# Editing a nanobody against a DUF3343 protein

The target is a DUF3343 domain-containing protein from the TACK group.

Target sequence: MERQQAVSVVKEIFECCRFIEGKNIKLMPPNADDVLSKGCQIHIDAKDDDILMDCLEKVAIGNELAMVKEGQLVILYKPLVKLG

Starting nanobody, numbered sequentially along the chain: QVQLVESGGGLVQAGGSLRLSCAASGSTYRIYSSGWYRQAPGKERELVAAITSDGITEYADSVKGRFTISRDNAKNTVYLQMNSLKPEDTAVYYCNFVFLVDGRRGPPLFQYWGKGTPVTVSS

Here is the predicted structure of the unmutated complex.
């Protein structure tokens, strides 16, 4: 995703998902070699917290972002392929 | 919340067979695709087999003719039948579910990974 959107989404998570701490969110810079997205990504340590997961899913839906969950790690990104 | 339950891994001799299972529960979203990836120590995770909601399958070249992916839609379960196993198939196998989530401009996809099930193929 574009950097401006990524910053906005991070702010939204802090405002709306009250169980999150700043050390648990990373704004990842663009990476041309990344398999999910070449733009910015947001990485969240969700710590198996179901309430936080529900909030992150809503944030992803509202911002039209894809989500990957692997263990405690959640990644929000804009997919390379939205093609039908 | 979505939960994935993997089973069927273990130790097997070369030439043997295993069947992996992965059941998804707790989702209210439609399944877009499901499948299996594997990761051997020191290697990147690679696709093994995938199946779409339409029944279209994809296989890694290294497993074609030996592995078969299938799905039971009533149980939200994906299976990997692994035949003629080789030591090179030794890896941790991860199931993967991709869900369609409601969106106005196209689907956000929510992707969930299993915890992984070790498969060891001995000579």
């Amino acid at each position: 995703m574009e950097r401006q959107q990524a910053v906005s989404v991070v702010k939204e998570i802090f405002e709306c998902c009250r169980f999150i701490e700043g050390k648990n969110i990373k704004l990842m810079p663009p990476n041309a070699d990344d398999v999910l997205s070449k733009g910015c990504q947001i990485h969240i340590d969700a710590k198996d917290d179901d309430i936080l997961m529900d909030c992150l899913e809503k944030v992803a839906i509202g911002n039209e972002l894809a989500m990957v969950k692997e263990g405690q790690l959640v990644i929000l990104y804009k997919p390379l392929v939205k093609l039908g | 919340q979505v939960q994935l339950v993997e089973s069927g891994g273990g130790l097997v001799q070369a030439g043997g067979s295993l069947r992996l299972s992965c059941a998804a529960s707790g989702s209210t979203y439609r399944i877009y695709s499901s499948g299996w990836y594997r990761q051997a120590p020191g290697k990147e995770r690679e696709l093994v087999a995938a199946i779409t909601s339409d029944g279209i399958t994809e296989y890694a070249d290294s497993v074609k003719g030996r592995f078969t992916i299938s799905r039971d839609n009533a149980k939200n379960t994906v299976y990997l039948q692994m035949n003629s196993l080789k030591p090179e198939d030794t890896a941790v196998y991860y199931c993967n579910f991709v869900f369609l989530v409601d969106g106005r401009r196209g689907p956000p996809l929510f992707q969930y990974w299993g915890k992984g099930t070790p498969v060891t193929v001995s000579s």

All structures and binding outcomes here come from computed predictions of the interface, not from measurement.

## CDR3 and the target's Glu57–Ile61 helix

What happens when the nanobody takes Val101Ile, Gly106Leu, Phe110Ile and Tyr112Asp, all in CDR3? Val101 rests on target Ile61, and Gly106 grazes target Lys82. Phe110 covers the target's Glu57, Ala60, Ile61 and Met67, while Tyr112 hydrogen-bonds to Glu57 and lies against Met67 and Lys69.

The set is expected to hurt, and the candidate cannot be placed reliably. Losing two aromatic rings may be responsible, though no edit is isolated.

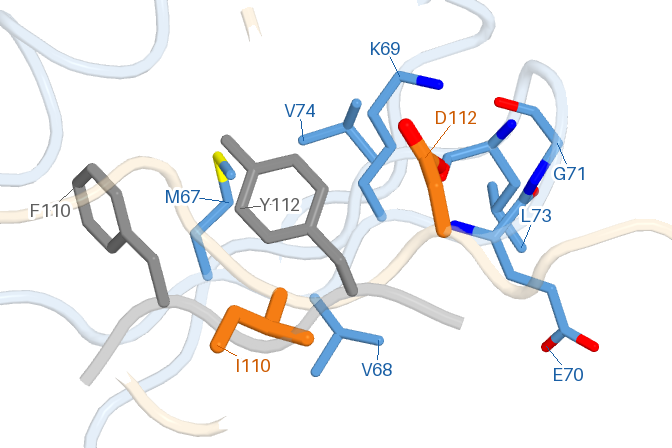
Phe110Ile and Tyr112Asp, overlaid on the earlier pose near target Met67–Gly71, with old side chains gray, new ones orange and target residues blue. Only one of the repeated predictions is pictured each time, with dashes for its possible hydrogen bonds; some don't hold up in repeat predictions, and the text doesn't count them.

How do Tyr29His in CDR1 and Asp102Ala in CDR3 fare? Both original residues brush target Ile61, and Tyr29 also skims target Glu57.

They are expected to hurt, leaving the binding geometry uncertain. Such faint contacts do not explain the loss.

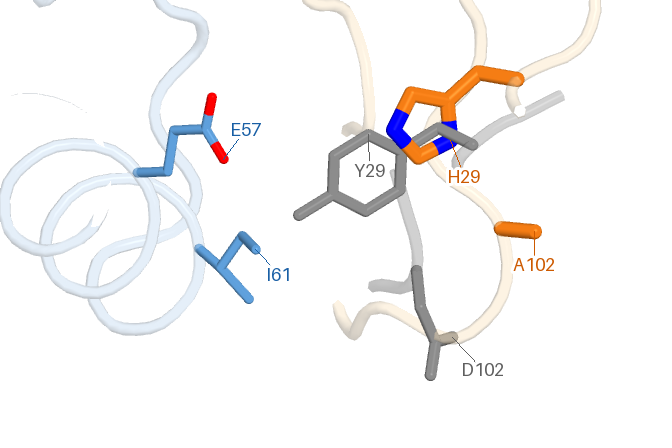
Tyr29His and Asp102Ala with target Glu57 and Ile61.

What about Phe110Met alone? The ring it replaces spans the target's helix and the neighboring strand at Met67.

This edit is expected to hurt, and no dependable pose emerges. Methionine is hydrophobic, but its flexible chain probably cannot stand in for a broad, flat ring.

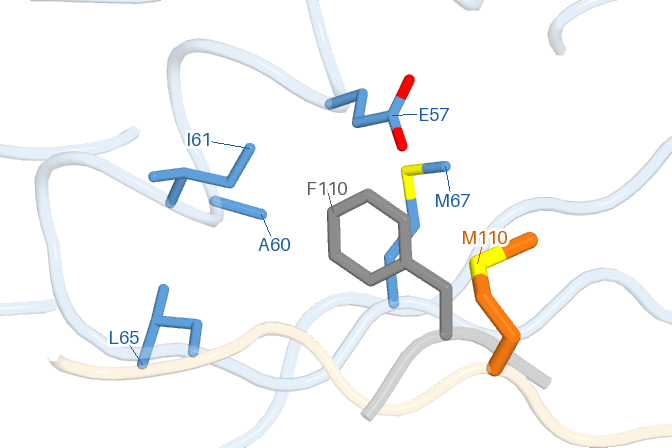
Phe110Met with target Glu57, Ala60, Ile61, Leu65 and Met67.

How does CDR3 respond to Arg105Tyr with Phe110Leu? Arg105 has no lasting target contact, whereas Phe110 bridges helix and strand.

The pair is expected to hurt, with the placement unresolved. Leucine may cover too little of the patch, although Tyr105 could share the blame.

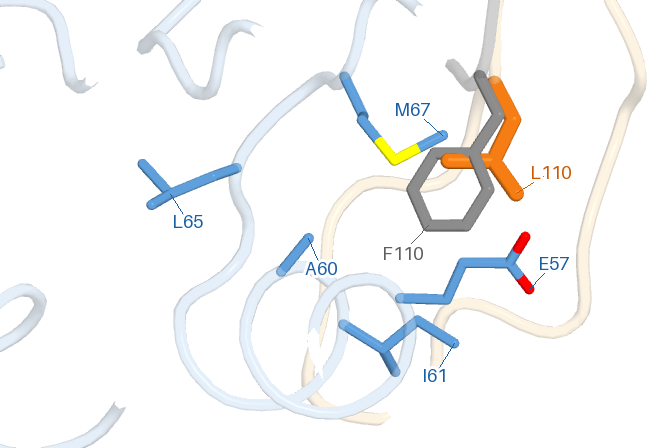
Phe110Leu overlaid on the earlier pose, near target Ala60, Ile61 and Met67.

## CDR3 along the target strand, and CDR1

What does Leu109Pro do? In CDR3, Leu109 makes a main-chain hydrogen bond with target Met67.

Proline is expected to help greatly, and this candidate becomes the incumbent. The bond survives, and the ring nestles against the target's Ala66, Pro79 and Leu83. Binder Leu100 also reaches Leu83, and binder Pro108 meets target Glu64 and Ala66. A compact side chain probably lets the loop settle closer.

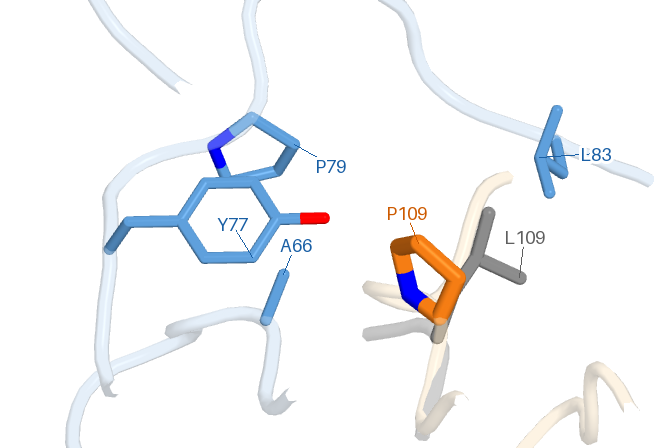
Leu109Pro with target Ala66, Tyr77, Pro79 and Leu83.

What comes of Val101Ile with Phe110His? Both original residues touch target Ile61, with Phe110 extending across to target Met67.

They are expected to hurt badly, and the model finds no trustworthy arrangement. Histidine's smaller, more polar ring may suit this patch poorly, but its effect cannot be separated from that of Ile101.

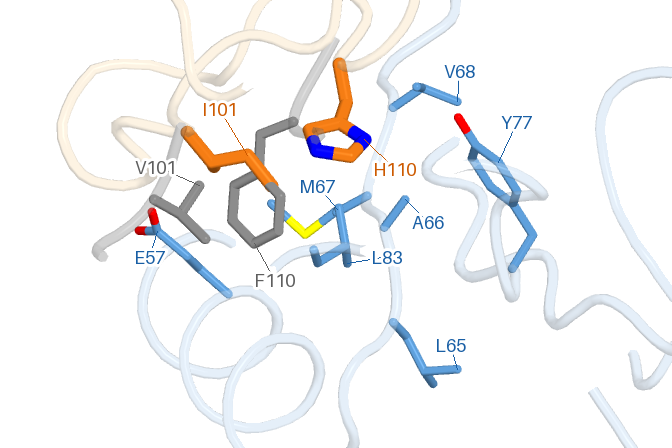
Phe110His and Val101Ile with target residues including Glu57 and Met67.

What is the effect of Arg30Ser in CDR1? Arg30 makes no consistent contact with the target.

The edit is expected to hurt severely, and the pose becomes unreliable. Direct contacts offer no explanation.

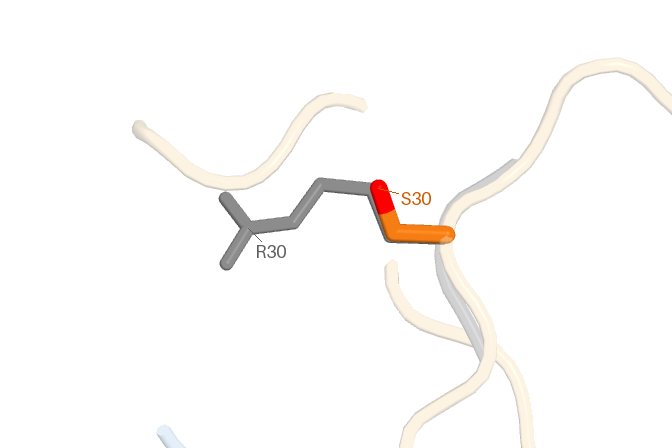
Arg30Ser overlaid on the earlier pose, with no target residue near enough to draw.

## The CDR3 loop around target Glu64

What if Arg30Ser comes with Tyr32Asp, Gly106Asn and Pro108Ile? In CDR1, Arg30 is free of the target and Tyr32 leans on target Leu83. In CDR3, Gly106 skims the target's Lys82–Gly84, and Pro108 lies along its Glu64–Ala66.

Together they are expected to help, and all four pass into the new incumbent. Ser30 and Asp32 make no persistent contact, but Ile108 presses on target Ile61 and Glu64. Binder Arg104, Arg105 and Asn106 each gain a backbone hydrogen bond to Glu64, and Arg104 meets target Gly62. This network may drive the gain, though no single edit can be credited. The effect of Ser30 apparently depends on its company.

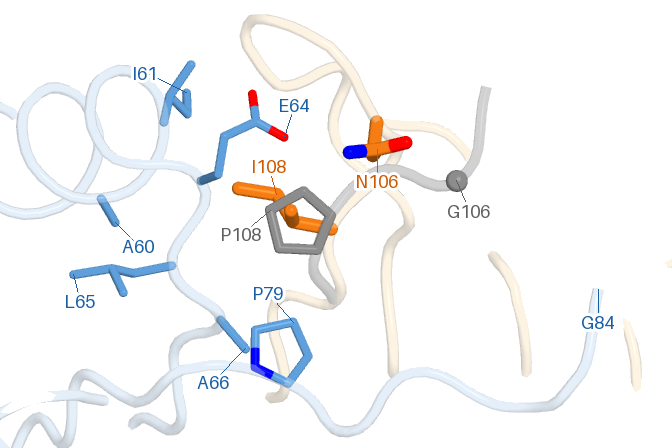
Pro108Ile and Gly106Asn with target residues including Ile61 and Glu64.

How do Ser34Met in CDR1 and Asp102Tyr, Arg105Gly and Pro109Glu in CDR3 compare? Ser34 has no regular contact, Asp102 grazes target Ile61, and Arg105 bonds to target Glu64. Pro109 sits against the target's Ala66 and Pro79 while bonding to its Met67.

This combination is expected to hurt. Met34 and Tyr102 find no stable partner, Gly105 only brushes Glu64, and Glu109 keeps just the main-chain bond. Binder Arg104 and Asn106 lose their Glu64 bonds too, so a loosened loop is a plausible cause.

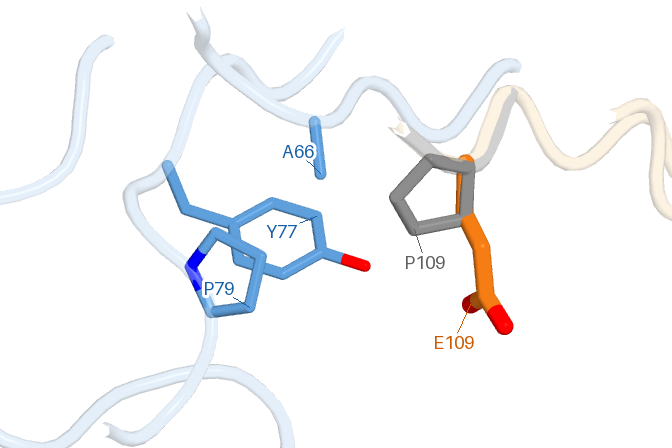
Pro109Glu with target Ala66, Tyr77 and Pro79.

What follows from Gly103His, Arg104Lys, Pro109Gly and Gln111Ile? Gly103 lightly touches target Ile61 and Glu64, and Arg104 contacts target Gly62 and Glu64. Pro109 holds its place by target Ala66 and Pro79, while Gln111 pairs its backbone with target Met67 and Lys69 and touches Val68.

These edits are expected to hurt considerably, and no credible pose results. Moving glycine from one position to another could reshape CDR3, but the cause is not isolated.

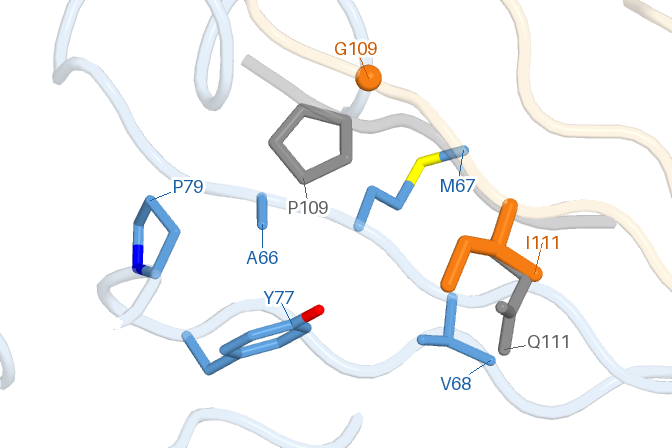
Gln111Ile and Pro109Gly overlaid on the earlier pose, beside target Ala66–Val68.

And Asp32Asn, Asn106Gly, Ile108Pro and Pro109Lys? Asp32 has no settled contact, Asn106 bonds to target Glu64, Ile108 meets target Ile61 and Glu64, and Pro109 adjoins target Ala66 and Pro79.

The group is expected to hurt a great deal, leaving the complex poorly defined. It reverses two adopted edits and puts a long, charged chain beside a nonpolar patch, and either change could contribute.

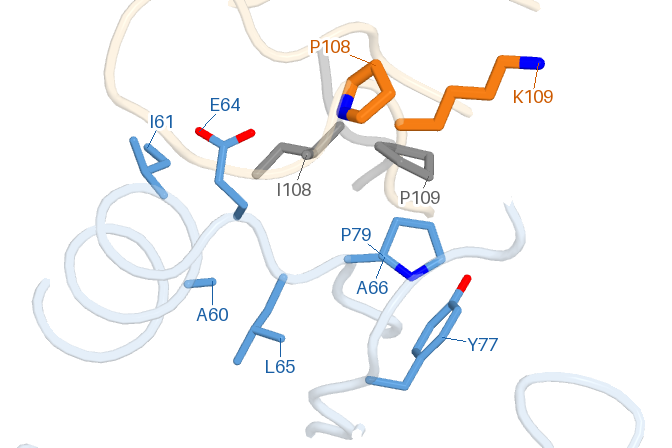
Ile108Pro and Pro109Lys overlaid on the earlier pose, near target Ile61, Glu64, Ala66 and Pro79.

## Binder positions 109 to 111 and the target strand

How does the nanobody take Ile56Ser in CDR2 with Pro109Thr? Ile56 stays clear of the target, while Pro109 contacts the target's Ala66 and Pro79 and bonds to its Met67.

The pair is expected to help, so the incumbent now carries both. Ser56 also makes no lasting contact, while Thr109 keeps the Met67 bond and touches target Leu83. Threonine is compact and favors strand geometry, which may suit this spot, although an indirect effect of Ser56 remains possible.

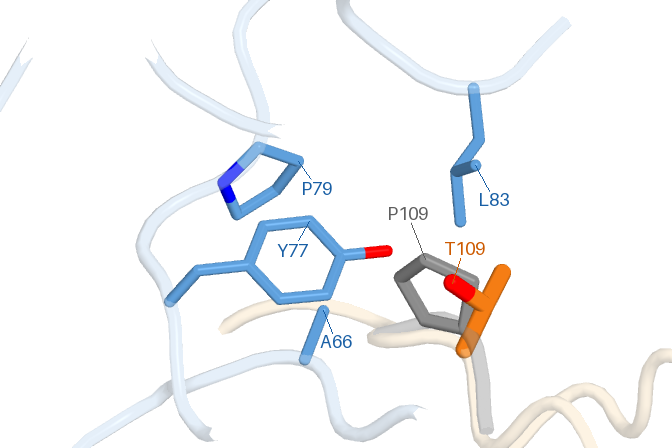
Pro109Thr with target Ala66, Tyr77, Pro79 and Leu83.

What about Phe110Thr next door? Phe110 still covers the target's Glu57, Ala60, Ile61 and Met67.

Here threonine is expected to hurt sharply, and the nanobody has no convincing placement. A short, polar side chain probably leaves much of that surface uncovered.

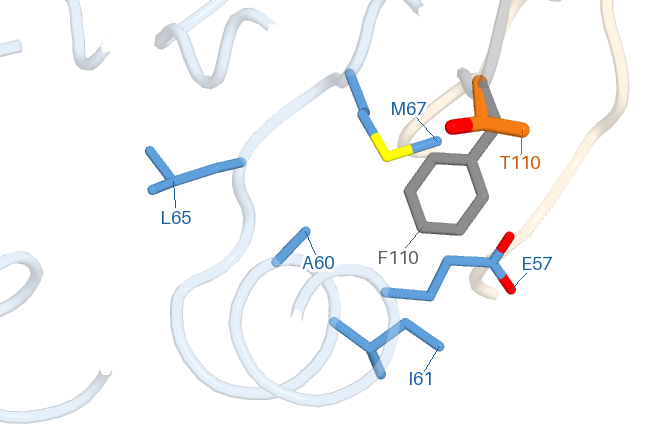
Phe110Thr overlaid on the earlier pose, near target Ala60, Ile61 and Met67.

Where do Thr109Leu and Gln111Glu lead? Both original residues pair with the target strand through their backbones, with Thr109 also touching target Leu83 and Gln111 touching target Val68.

The two are expected to hurt substantially. The strand pairing and Val68 contact persist, but position 109 loses Leu83, and binder Gln1 loses hydrogen bonds to target Asp54 and Glu57. Leucine's bulk, or added negative charge near an acidic surface, may shift the fit.

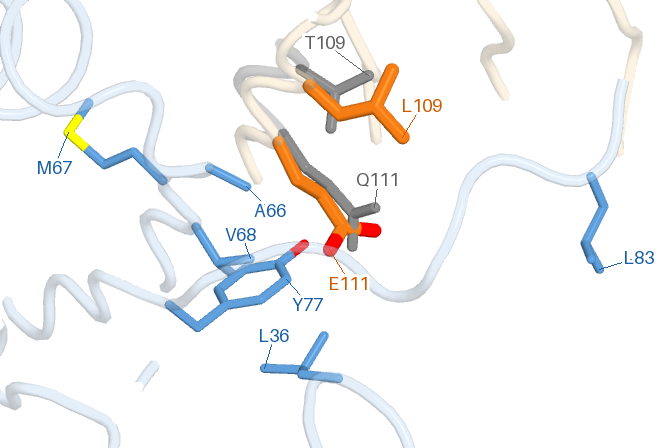
Gln111Glu and Thr109Leu with target residues including Met67, Val68 and Leu83.

What if Thr109Leu is paired with Asn106Gly? Thr109 contacts target Met67 and Leu83, and Asn106 has its backbone bond to target Glu64.

Restoring these starting residues is expected to hurt heavily, and the pose is left in doubt. That fits a preference for a compact residue at 109, though losing Asn106 may also matter.

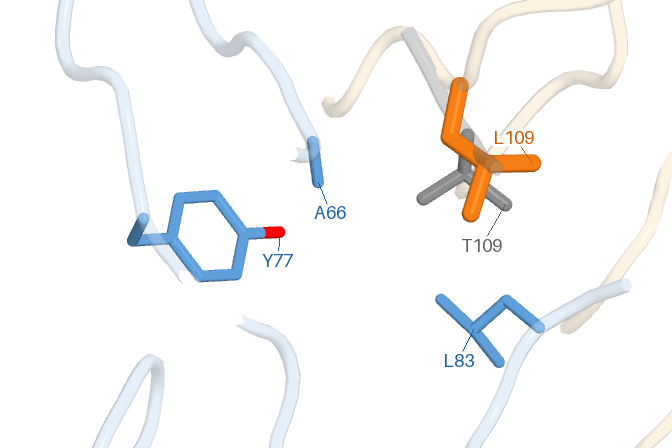
Thr109Leu with target Ala66, Tyr77 and Leu83.

## CDR3 beside target Gly62

What does Arg104Ile do alone? In the incumbent, Arg104 lies against target Gly62, at the end of the helix.

It is expected to hurt markedly, with no secure placement. Arginine's reach and charge near target Glu64 may matter, although no salt bridge is modelled there.

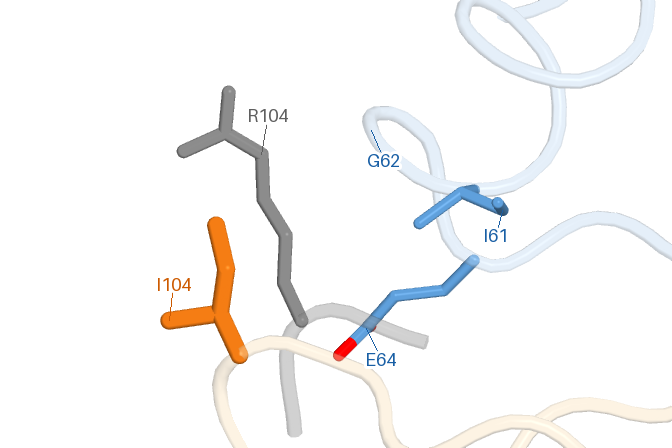
Arg104Ile with target Ile61, Gly62 and Glu64.

How do Tyr29Ile, Gly103Ala, Arg104Tyr and Phe110Leu fare together? Tyr29 now hydrogen-bonds to target Glu57, Gly103 skims target Ile61 and Glu64, Arg104 meets target Gly62, and Phe110 bridges helix and strand.

They are expected to hurt greatly, and the arrangement is uncertain. Isoleucine cannot supply tyrosine's hydroxyl, and positions 104 and 110 have each been sensitive alone, so several causes are plausible.

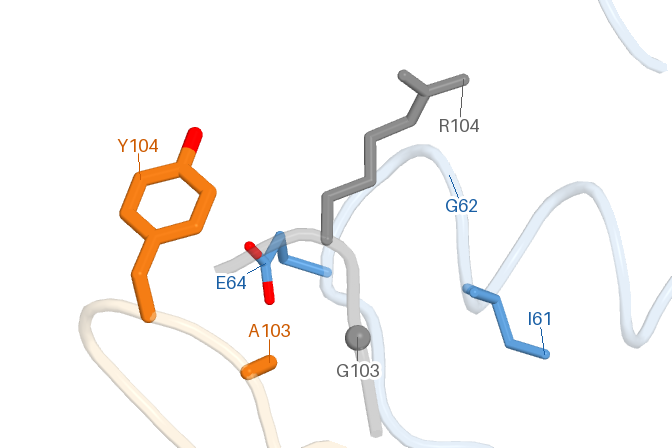
Arg104Tyr and Gly103Ala overlaid on the earlier pose, near target Ile61, Gly62 and Glu64.

## The whole interface

The best design carries Arg30Ser, Tyr32Asp, Ile56Ser, Gly106Asn, Pro108Ile and Leu109Thr. It has a confidently modelled interface and is predicted to bind far better than the start.

Its sequence: QVQLVESGGGLVQAGGSLRLSCAASGSTYSIDSSGWYRQAPGKERELVAAITSDGSTEYADSVKGRFTISRDNAKNTVYLQMNSLKPEDTAVYYCNFVFLVDGRRNPITFQYWGKGTPVTVSS

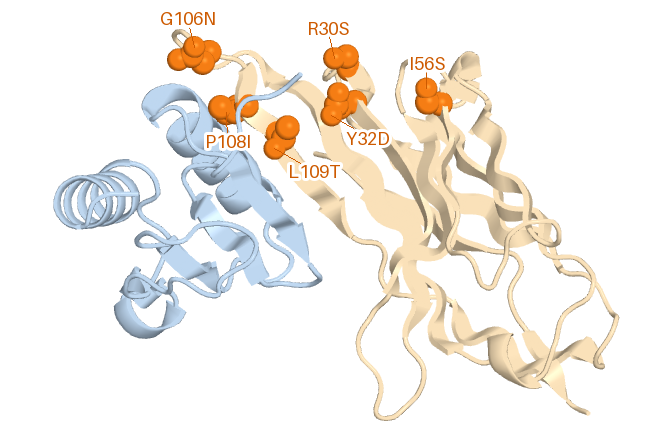
The complex, with the target pale blue, the binder pale orange and side chains that differ from the start shown as orange spheres.

The predictions favor a binder whose residues 109, 111 and 113 pair their backbones with the target strand at Met67 and Lys69. They favor phenylalanine at 110, across target Ala60, Ile61 and Met67, and a compact threonine or proline at 109, near target Leu83. In the preferred loop, Arg104 sits beside target Gly62, Arg105 and Asn106 make backbone bonds to target Glu64, and hydrophobic Ile108 joins Val101 on target Ile61.

Polar partners meet the target's acidic residues: binder Gln1, Tyr29 and Tyr112 bond to Glu57, Gln1 also bonds to Asp54, and framework Arg45 forms a salt bridge with Glu70. None of these binder residues is tested alone.

The predictions argue most directly against replacing Phe110, putting isoleucine at 104 or returning to leucine at 109. Charged residues at 109, 111 or 112 also fare poorly, though only ever alongside other edits.